Side chains at the interface of a minibinder and an oomycete PX domain protein

The starting design is a 67-residue minibinder that lays two helices and their connecting loop against a PX domain-containing protein from Oomycota.

Target: MHPTKSSFPLNCIQTSVIDARKDARHTEYGIRVYFNLSGKEKVVYRRFSAFLQLQHLAQRHFQDRAYCCGGDRNCLLTKFLEPLFENTEFPKLHGAVFGKNSRAVVRVRLHFLNSFLIQLEEALCKIPPAIITRCENEGCKMTKLIKSFYGHVDL

Starting design: MLKNLTRREVRRRLRRLERRAQDFFRERRRRGKGKKYSRREKREVKSIIRQMLRLFDYYERNFRRRR

Folding the sequences together gives this model.
Amino acid sequence: MHPTKSSFPLNCIQTSVIDARKDARHTEYGIRVYFNLSGKEKVVYRRFSAFLQLQHLAQRHFQDRAYCCGGDRNCLLTKFLEPLFENTEFPKLHGAVFGKNSRAVVRVRLHFLNSFLIQLEEALCKIPPAIITRCENEGCKMTKLIKSFYGHVDL
Amino acid sequence: MLKNLTRREVRRRLRRLERRAQDFFRERRRRGKGKKYSRREKREVKSIIRQMLRLFDYYERNFRRRR
């Protein structure tokens, strides 16, 4: 089955971390997602651990040599995205050294998370559009992972 | 006291501190370090954080146009 159209092509978005909010025990970081083609935007809130999980799942995907993207044993996105996920180290500022939700930790994490999102945007923009389209049409797990992280929204 | 920094210089210093922090955490992971930090490690990570916070404050004070 061919997906006829993607709701948001990964190479046509801009992101930034715009704020942090605190509920009872957790800090969530607001990710502004701007869709270049429609001009629409939304905000998705994610905990710091969701970024760690994104990295972990991406690393597993590329390490497992998962079959996707139309027949190759390796994901077509590997050469564009694997270096980012391998080279990023998120600051795991343990509560024994810092309070988990201290303002200092939140401000520093906000910087690192925004830096990561900028780098991810840059990496996605380097991917040839035909490769993005093919991966999305073939149900690539990596594209699904990234889209899920930015929130699954019909735009 | 930070003075006379351009926007580019602030960004450059923040990127350098970011790399120092990533190298610090990567080295701890490579060595199999647990949750405990030595006194030296606490000083290093706190120094990086303090310097970043000073640059964040400088940037907000000098380069944000509308609050």
């Amino acid at each position: 089955m061919h997906p006829t159209k993607s709701s948001f092509p990964l190479n046509c978005i801009q992101t930034s971390v715009i704020d942090a909010r605190k509920d009872a025990r957790h800090t969530e970081y607001g990710i502004r997602v701007y869709f270049n083609l429609s001009g629409k935007e939304k905000v998705v809130y994610r905990r710091f651990s969701a970024f760690l999980q994104l990295q972990h799942l991406a690393q597993r995907h590329f390490q497992d040599r998962a079959y996707c993207c139309g027949g190759d044993r390796n994901c077509l996105l590997t050469k564009f995205l694997e270096p980012l996920f391998e080279n990023t180290e998120f600051p795991k500022l343990h509560g024994a050294v810092f309070g988990k939700n201290s303002r200092a930790v939140v401000r520093v994490r906000l910087h690192f998370l925004n830096s990561f999102l900028i780098q991810l945007e840059e990496a996605l923009c380097k991917i040839p559009p035909a490769i993005i389209t093919r991966c999305e049409n073939e149900g690539c797990k990596m594209t699904k992972l990234i889209k899920s992280f930015y929130g699954h929204v019909d735009l | 006291m930070l003075k006379n920094l351009t926007r580019r210089e602030v960004r450059r210093r923040l990127r350098r501190l970011e790399r120092r922090a990533q190298d610090f955490f990567r080295e701890r992971r490579r060595r199999g370090k647990g949750k405990k930090y030595s006194r030296r490690e606490k000083r290093e990570v706190k120094s990086i954080i303090r310097q970043m916070l000073r640059l964040f404050d400088y940037y907000e004070r000098n380069f944000r146009r509308r609050r």

The binder's first helix runs past the target's H111 and F112 toward a loop bearing E89, P91 and L93. Its second helix covers the target's L93, V97, F98 and V108 and continues to R107. Every structure and binding outcome here is computed, and none has been checked by experiment. Each mutant is made from, and compared with, the best design so far, called the incumbent.

1. What does R29M do to the binder's first helix at the interface? Prediction: affinity falls sharply. R29 forms a salt bridge with the target's E89, whereas the uncharged methionine only grazes it. The binder's Q22 also stops resting against E89. Losing the charge pair probably loosens this end of the helix.

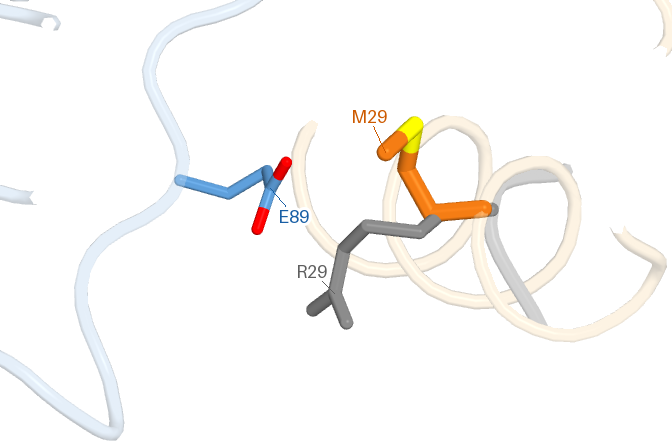
R29M beside the target's E89, with the old side chain gray, the new one orange and target residues blue. These views use one predicted model apiece and draw its polar contacts as dashes; the description keeps to bonds found in a majority of the models.

2. How does I49P, in the second helix, fare? Prediction: the mutant is far inferior by the score. I49 nestles among the target's hydrophobic L93, F98 and V108; with proline, the binder cannot be placed reliably. Proline lacks the backbone NH that a helix uses for hydrogen bonding, so it may distort the helix as well as remove a well-fitting side chain.

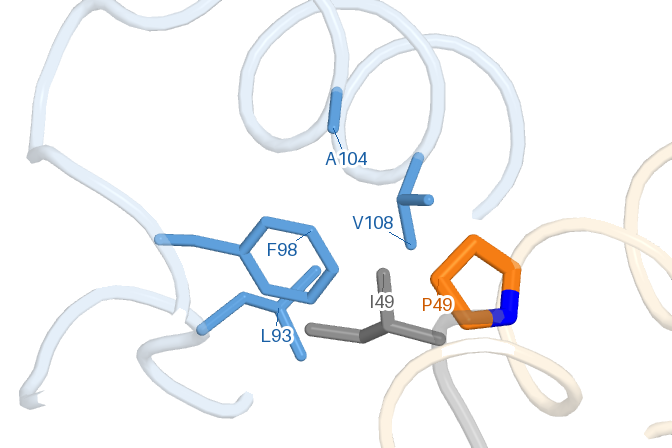
I49P with the target's L93, F98, A104 and V108.

3. What follows from E18A, in the first helix? Prediction: the mutant underperforms badly in silico. E18 hydrogen-bonds to the target's H111 and S115 and leans on F112. The alanine mutant has no dependable modelled position on the target. A methyl group cannot make those hydrogen bonds and is presumably too short to cover F112.

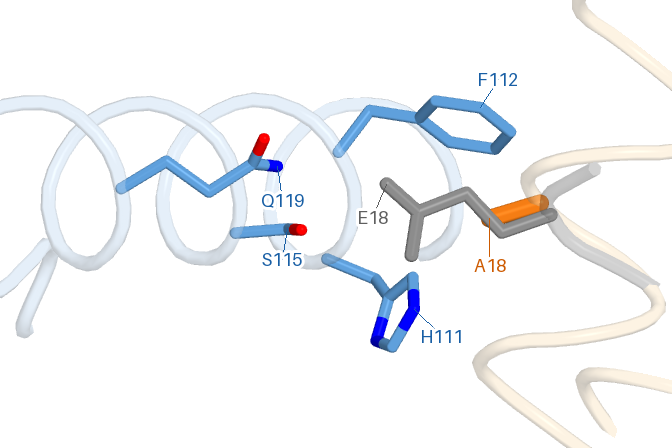
E18A, laid onto the earlier design's pose, with the target's H111, F112, S115 and Q119.

4. And E18H, at the same position? Prediction: the modelled interface improves. Histidine keeps the hydrogen bond to the target's H111 and the contact with F112, though not the bond to S115. Elsewhere, the binder's L53 gains the target's V108, while L14 leaves H111 and K46 leaves F98. Taken with alanine, this suggests that the site needs reach and hydrogen bonding rather than negative charge, and a ring may suit its aromatic neighbours. E18H is carried forward in the new incumbent.

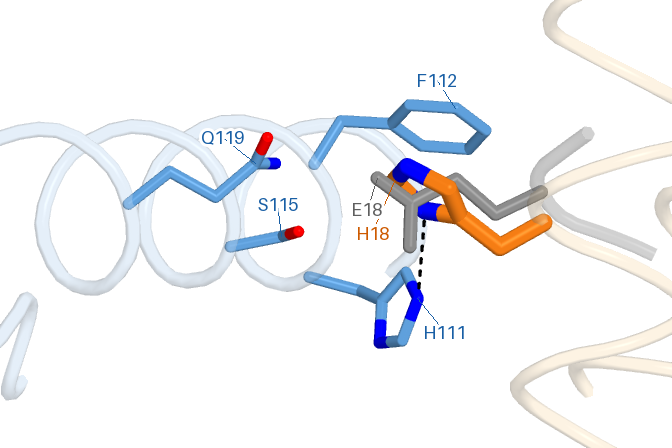
E18H with the target's H111, F112, S115 and Q119.

5. What happens with R29W? Prediction: the replacement is expected to hurt greatly. The salt bridge to the target's E89 gives way to glancing contact with E89 and K92, and the binder's Q22 again loses its packing against E89. The binder's Y37 and K46 pick up the target's V97 and F98, respectively, but neither this nor tryptophan's bulk seems to make up for the charge.

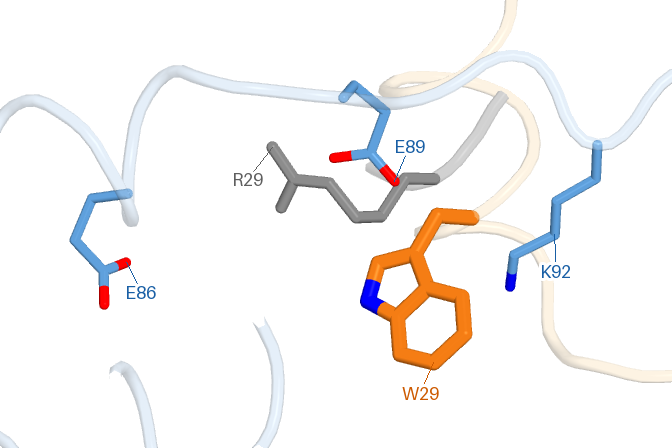
R29W with the target's E86, E89 and K92.

6. How does R66L, in the binder's tail, compare? Prediction: affinity is essentially unchanged. Neither arginine nor leucine holds a lasting contact with the target, which probably explains why so different a side chain matters so little. The incumbent keeps R66.

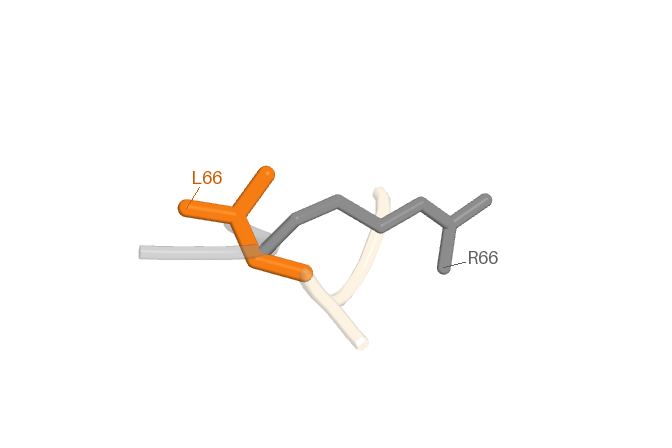
R66L, with no target residue near enough to draw.

7. What is the effect of Q22L, in the first helix? Prediction: the mutant is inferior by the score. In the incumbent, Q22 lies against the target's E89 and F112 and hydrogen-bonds to the backbone of E89. Leucine preserves the packing but has no polar group, so the missing hydrogen bond is the likely cost.

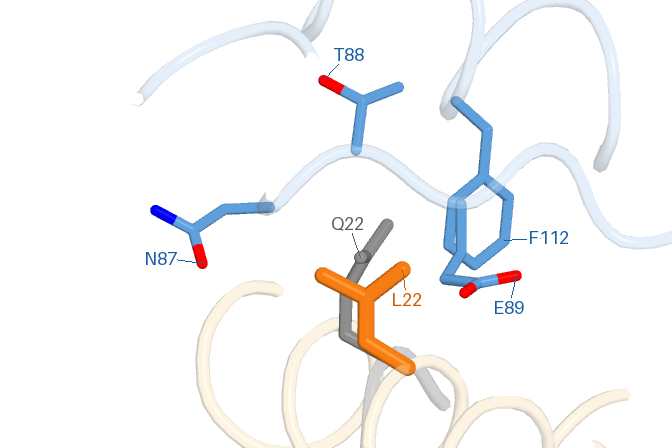
Q22L with the target's N87, T88, E89 and F112.

8. What comes of M52I, in the second helix? Prediction: the modelled interface deteriorates markedly. Methionine reaches the target's H111 and F112, while isoleucine merely brushes V108 and F112. The binder's F56 also loses V108, although Y37 gains V97 and K46 gains F98. Both side chains are hydrophobic, but isoleucine is shorter and branches next to the backbone, so it probably cannot span the gap.

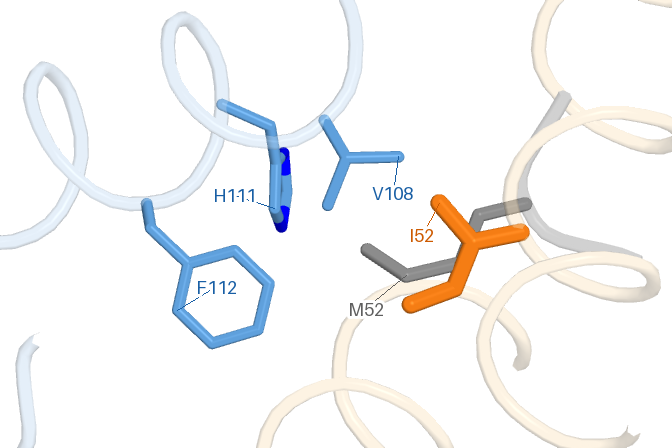
M52I with the target's V108, H111 and F112.

9. One helical turn along, how does F56L perform? Prediction: affinity drops steeply. The phenylalanine ring lies across the target's R107, V108 and H111, but leucine makes only faint contact with R107 and H111. The binder's H18 also loses its hydrogen bond to H111. Hydrophobicity alone appears insufficient here, where a broad, flat ring can cover several neighbours at once.

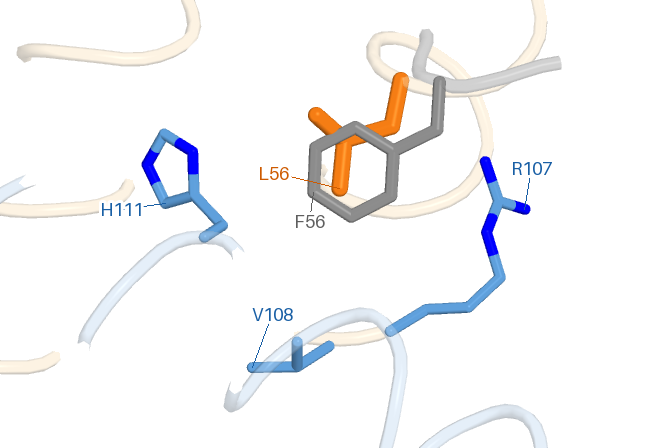
F56L with the target's R107, V108 and H111.

10. What about D57E, next door? Prediction: the mutant is level with the incumbent by the score. D57 forms a salt bridge with the target's R107, while the longer glutamate finds no stable partner. That bridge may be dispensable because the binder's E60 also pairs with R107. D57 stays.

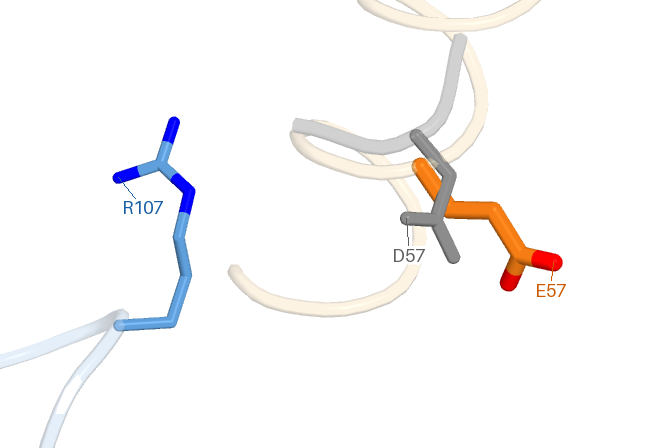
D57E with the target's R107.

11. Where does Y37H, in the connecting loop, leave the design? Prediction: it underperforms by a wide margin in silico. In the incumbent, Y37 hydrogen-bonds to the backbone of the target's K92 and rests on A96. Histidine keeps no consistent contact. Although it too is aromatic and polar, it is probably too short to reach the target's loop.

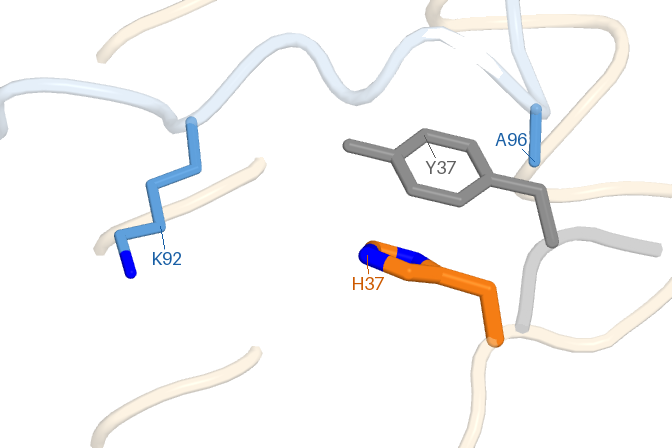
Y37H with the target's K92 and A96.

12. What does E60V do in the second helix? Prediction: the replacement is expected to hurt severely. The salt bridge to the target's R107 disappears, and valine makes no sustained contact. The binder's L53 loses V108, while Y37 gains V97 and K46 gains F98. The comparison with D57E suggests that E60 is the more important partner for R107, though valine also removes the charge and is less suited to a helix.

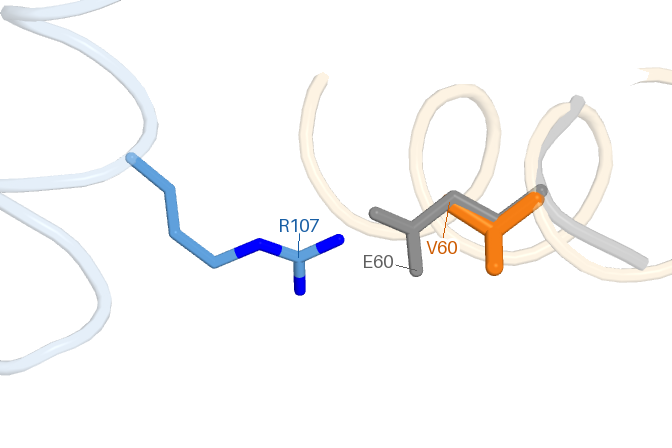
E60V with the target's R107.

13. How does the design respond to F56D? Prediction: affinity falls, though less than with leucine. Aspartate trades the ring's contacts with the target's R107, V108 and H111 for a salt bridge to R107, and the binder's E60 loses its own. The binder's H18 also loses its hydrogen bond to H111, and I49 leaves L93, while L14, H18 and F25 newly touch H111, S115 and F112, respectively. The new charge pair may partly offset the missing ring, but it seems to displace an existing one.

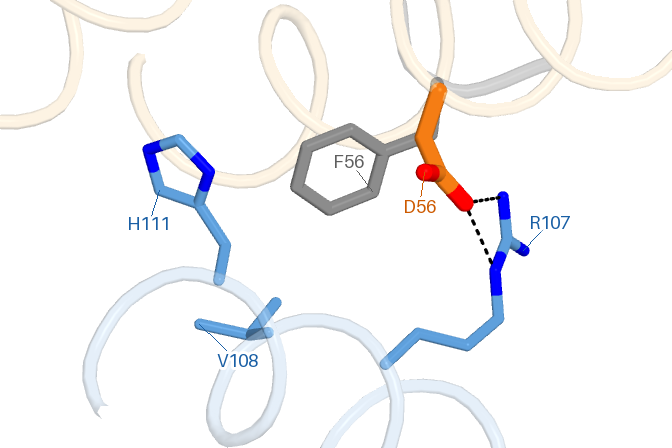
F56D with the target's R107, V108 and H111.

14. What is the result of K46L, early in the second helix? Prediction: the modelled interface is about as good as before. Lysine touches the target's V97, and leucine touches both V97 and F98. The binder's R29 also settles against E89, and Y37 against V97. The contacts do not explain why this extra packing brings no gain. K46 is retained.

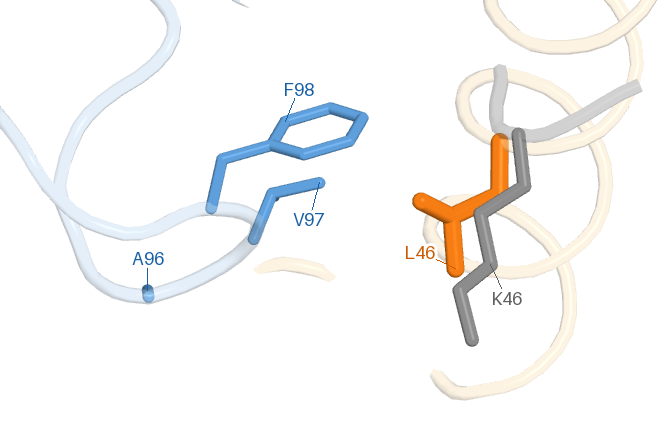
K46L with the target's A96, V97 and F98.

15. How does R29Y compare with the incumbent? Prediction: it is greatly inferior by the score. Tyrosine only skims the target's E89, where arginine makes a salt bridge. Methionine, tryptophan and tyrosine differ in shape and hydrogen bonding but are all uncharged, which points to positive charge as what this position needs.

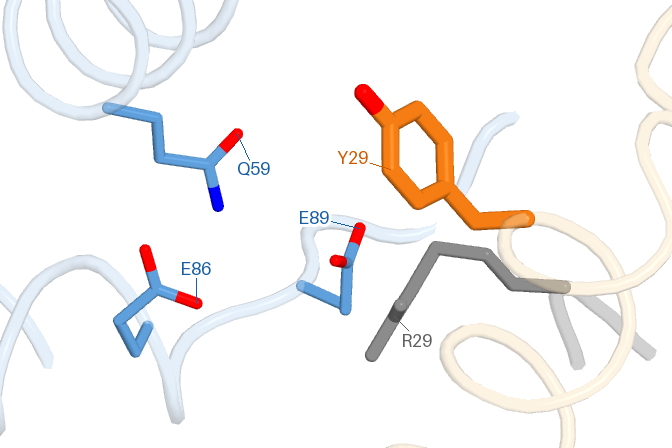
R29Y with the target's Q59, E86 and E89.

16. What happens with M52F? Prediction: the mutant outperforms the incumbent in silico. Phenylalanine keeps methionine's contacts with the target's H111 and F112 and adds V108, which the binder's I49 and L53 give up. Along the target's loop, the binder's Y37 gains G95, K42 gains A96 and V45 gains L93. The ring plausibly supplies the reach that isoleucine lacks, with a broader face than methionine. M52F joins E18H in the new incumbent.

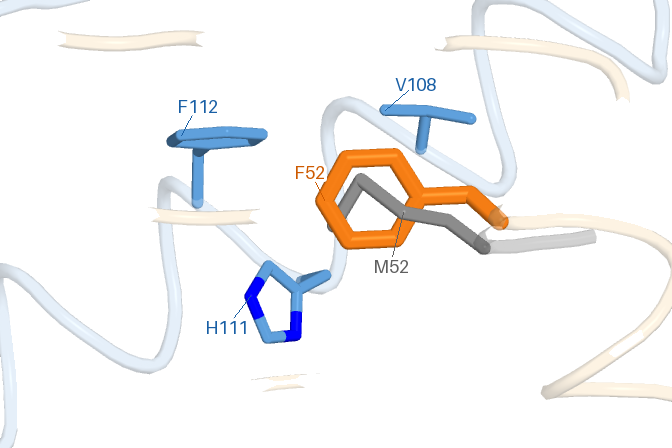
M52F with the target's V108, H111 and F112.

17. What does R7E, near the start of the first helix, bring? Prediction: affinity holds about steady. Neither side chain has a persistent contact with the target, so the reversed charge is probably too remote to matter. The incumbent keeps R7.

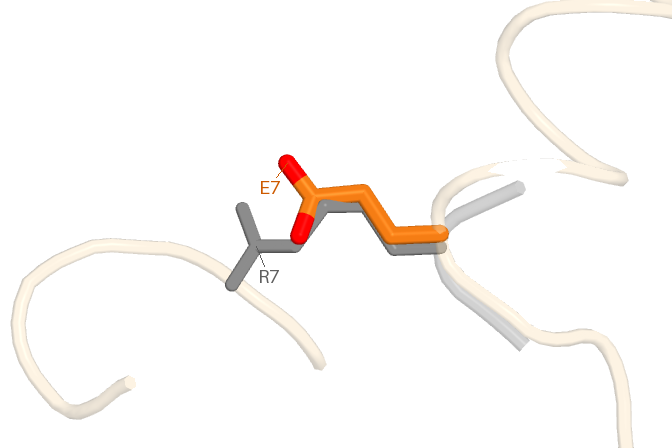
R7E, with no target residue close enough to be shown.

The best design overall is E18H+M52F. It is far superior to the start by the score, and its interface is predicted with confidence.

Final design: MLKNLTRREVRRRLRRLHRRAQDFFRERRRRGKGKKYSRREKREVKSIIRQFLRLFDYYERNFRRRR

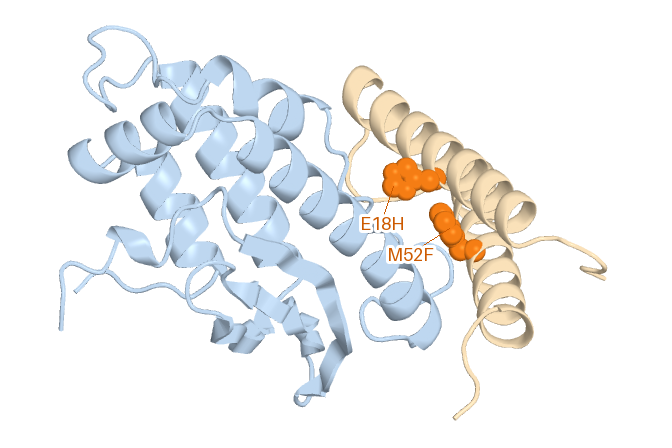
The whole final complex, with the target pale blue, the binder pale orange and the side chains that differ from the start as orange spheres.

What does this target want from a binder? The predictions favor rings around its V108, H111 and F112: phenylalanine at binder positions 52 and 56, and a hydrogen-bonding histidine at 18. They favor complementary charges on either side, with the binder's R29 facing the target's E89 and its E60 facing R107. The target's loop is best served by the binder's Q22 and Y37, both able to hydrogen-bond to its backbone, and by the hydrophobic I49 against L93 and F98, although only proline was tried there.

The predictions argue against smaller side chains at binder positions 18, 37, 52 and 56, uncharged ones at 29 and 60, a purely hydrophobic one at 22, and proline at 49. Positions 7, 46, 57 and 66 tolerate the replacements tried, with no predicted gain.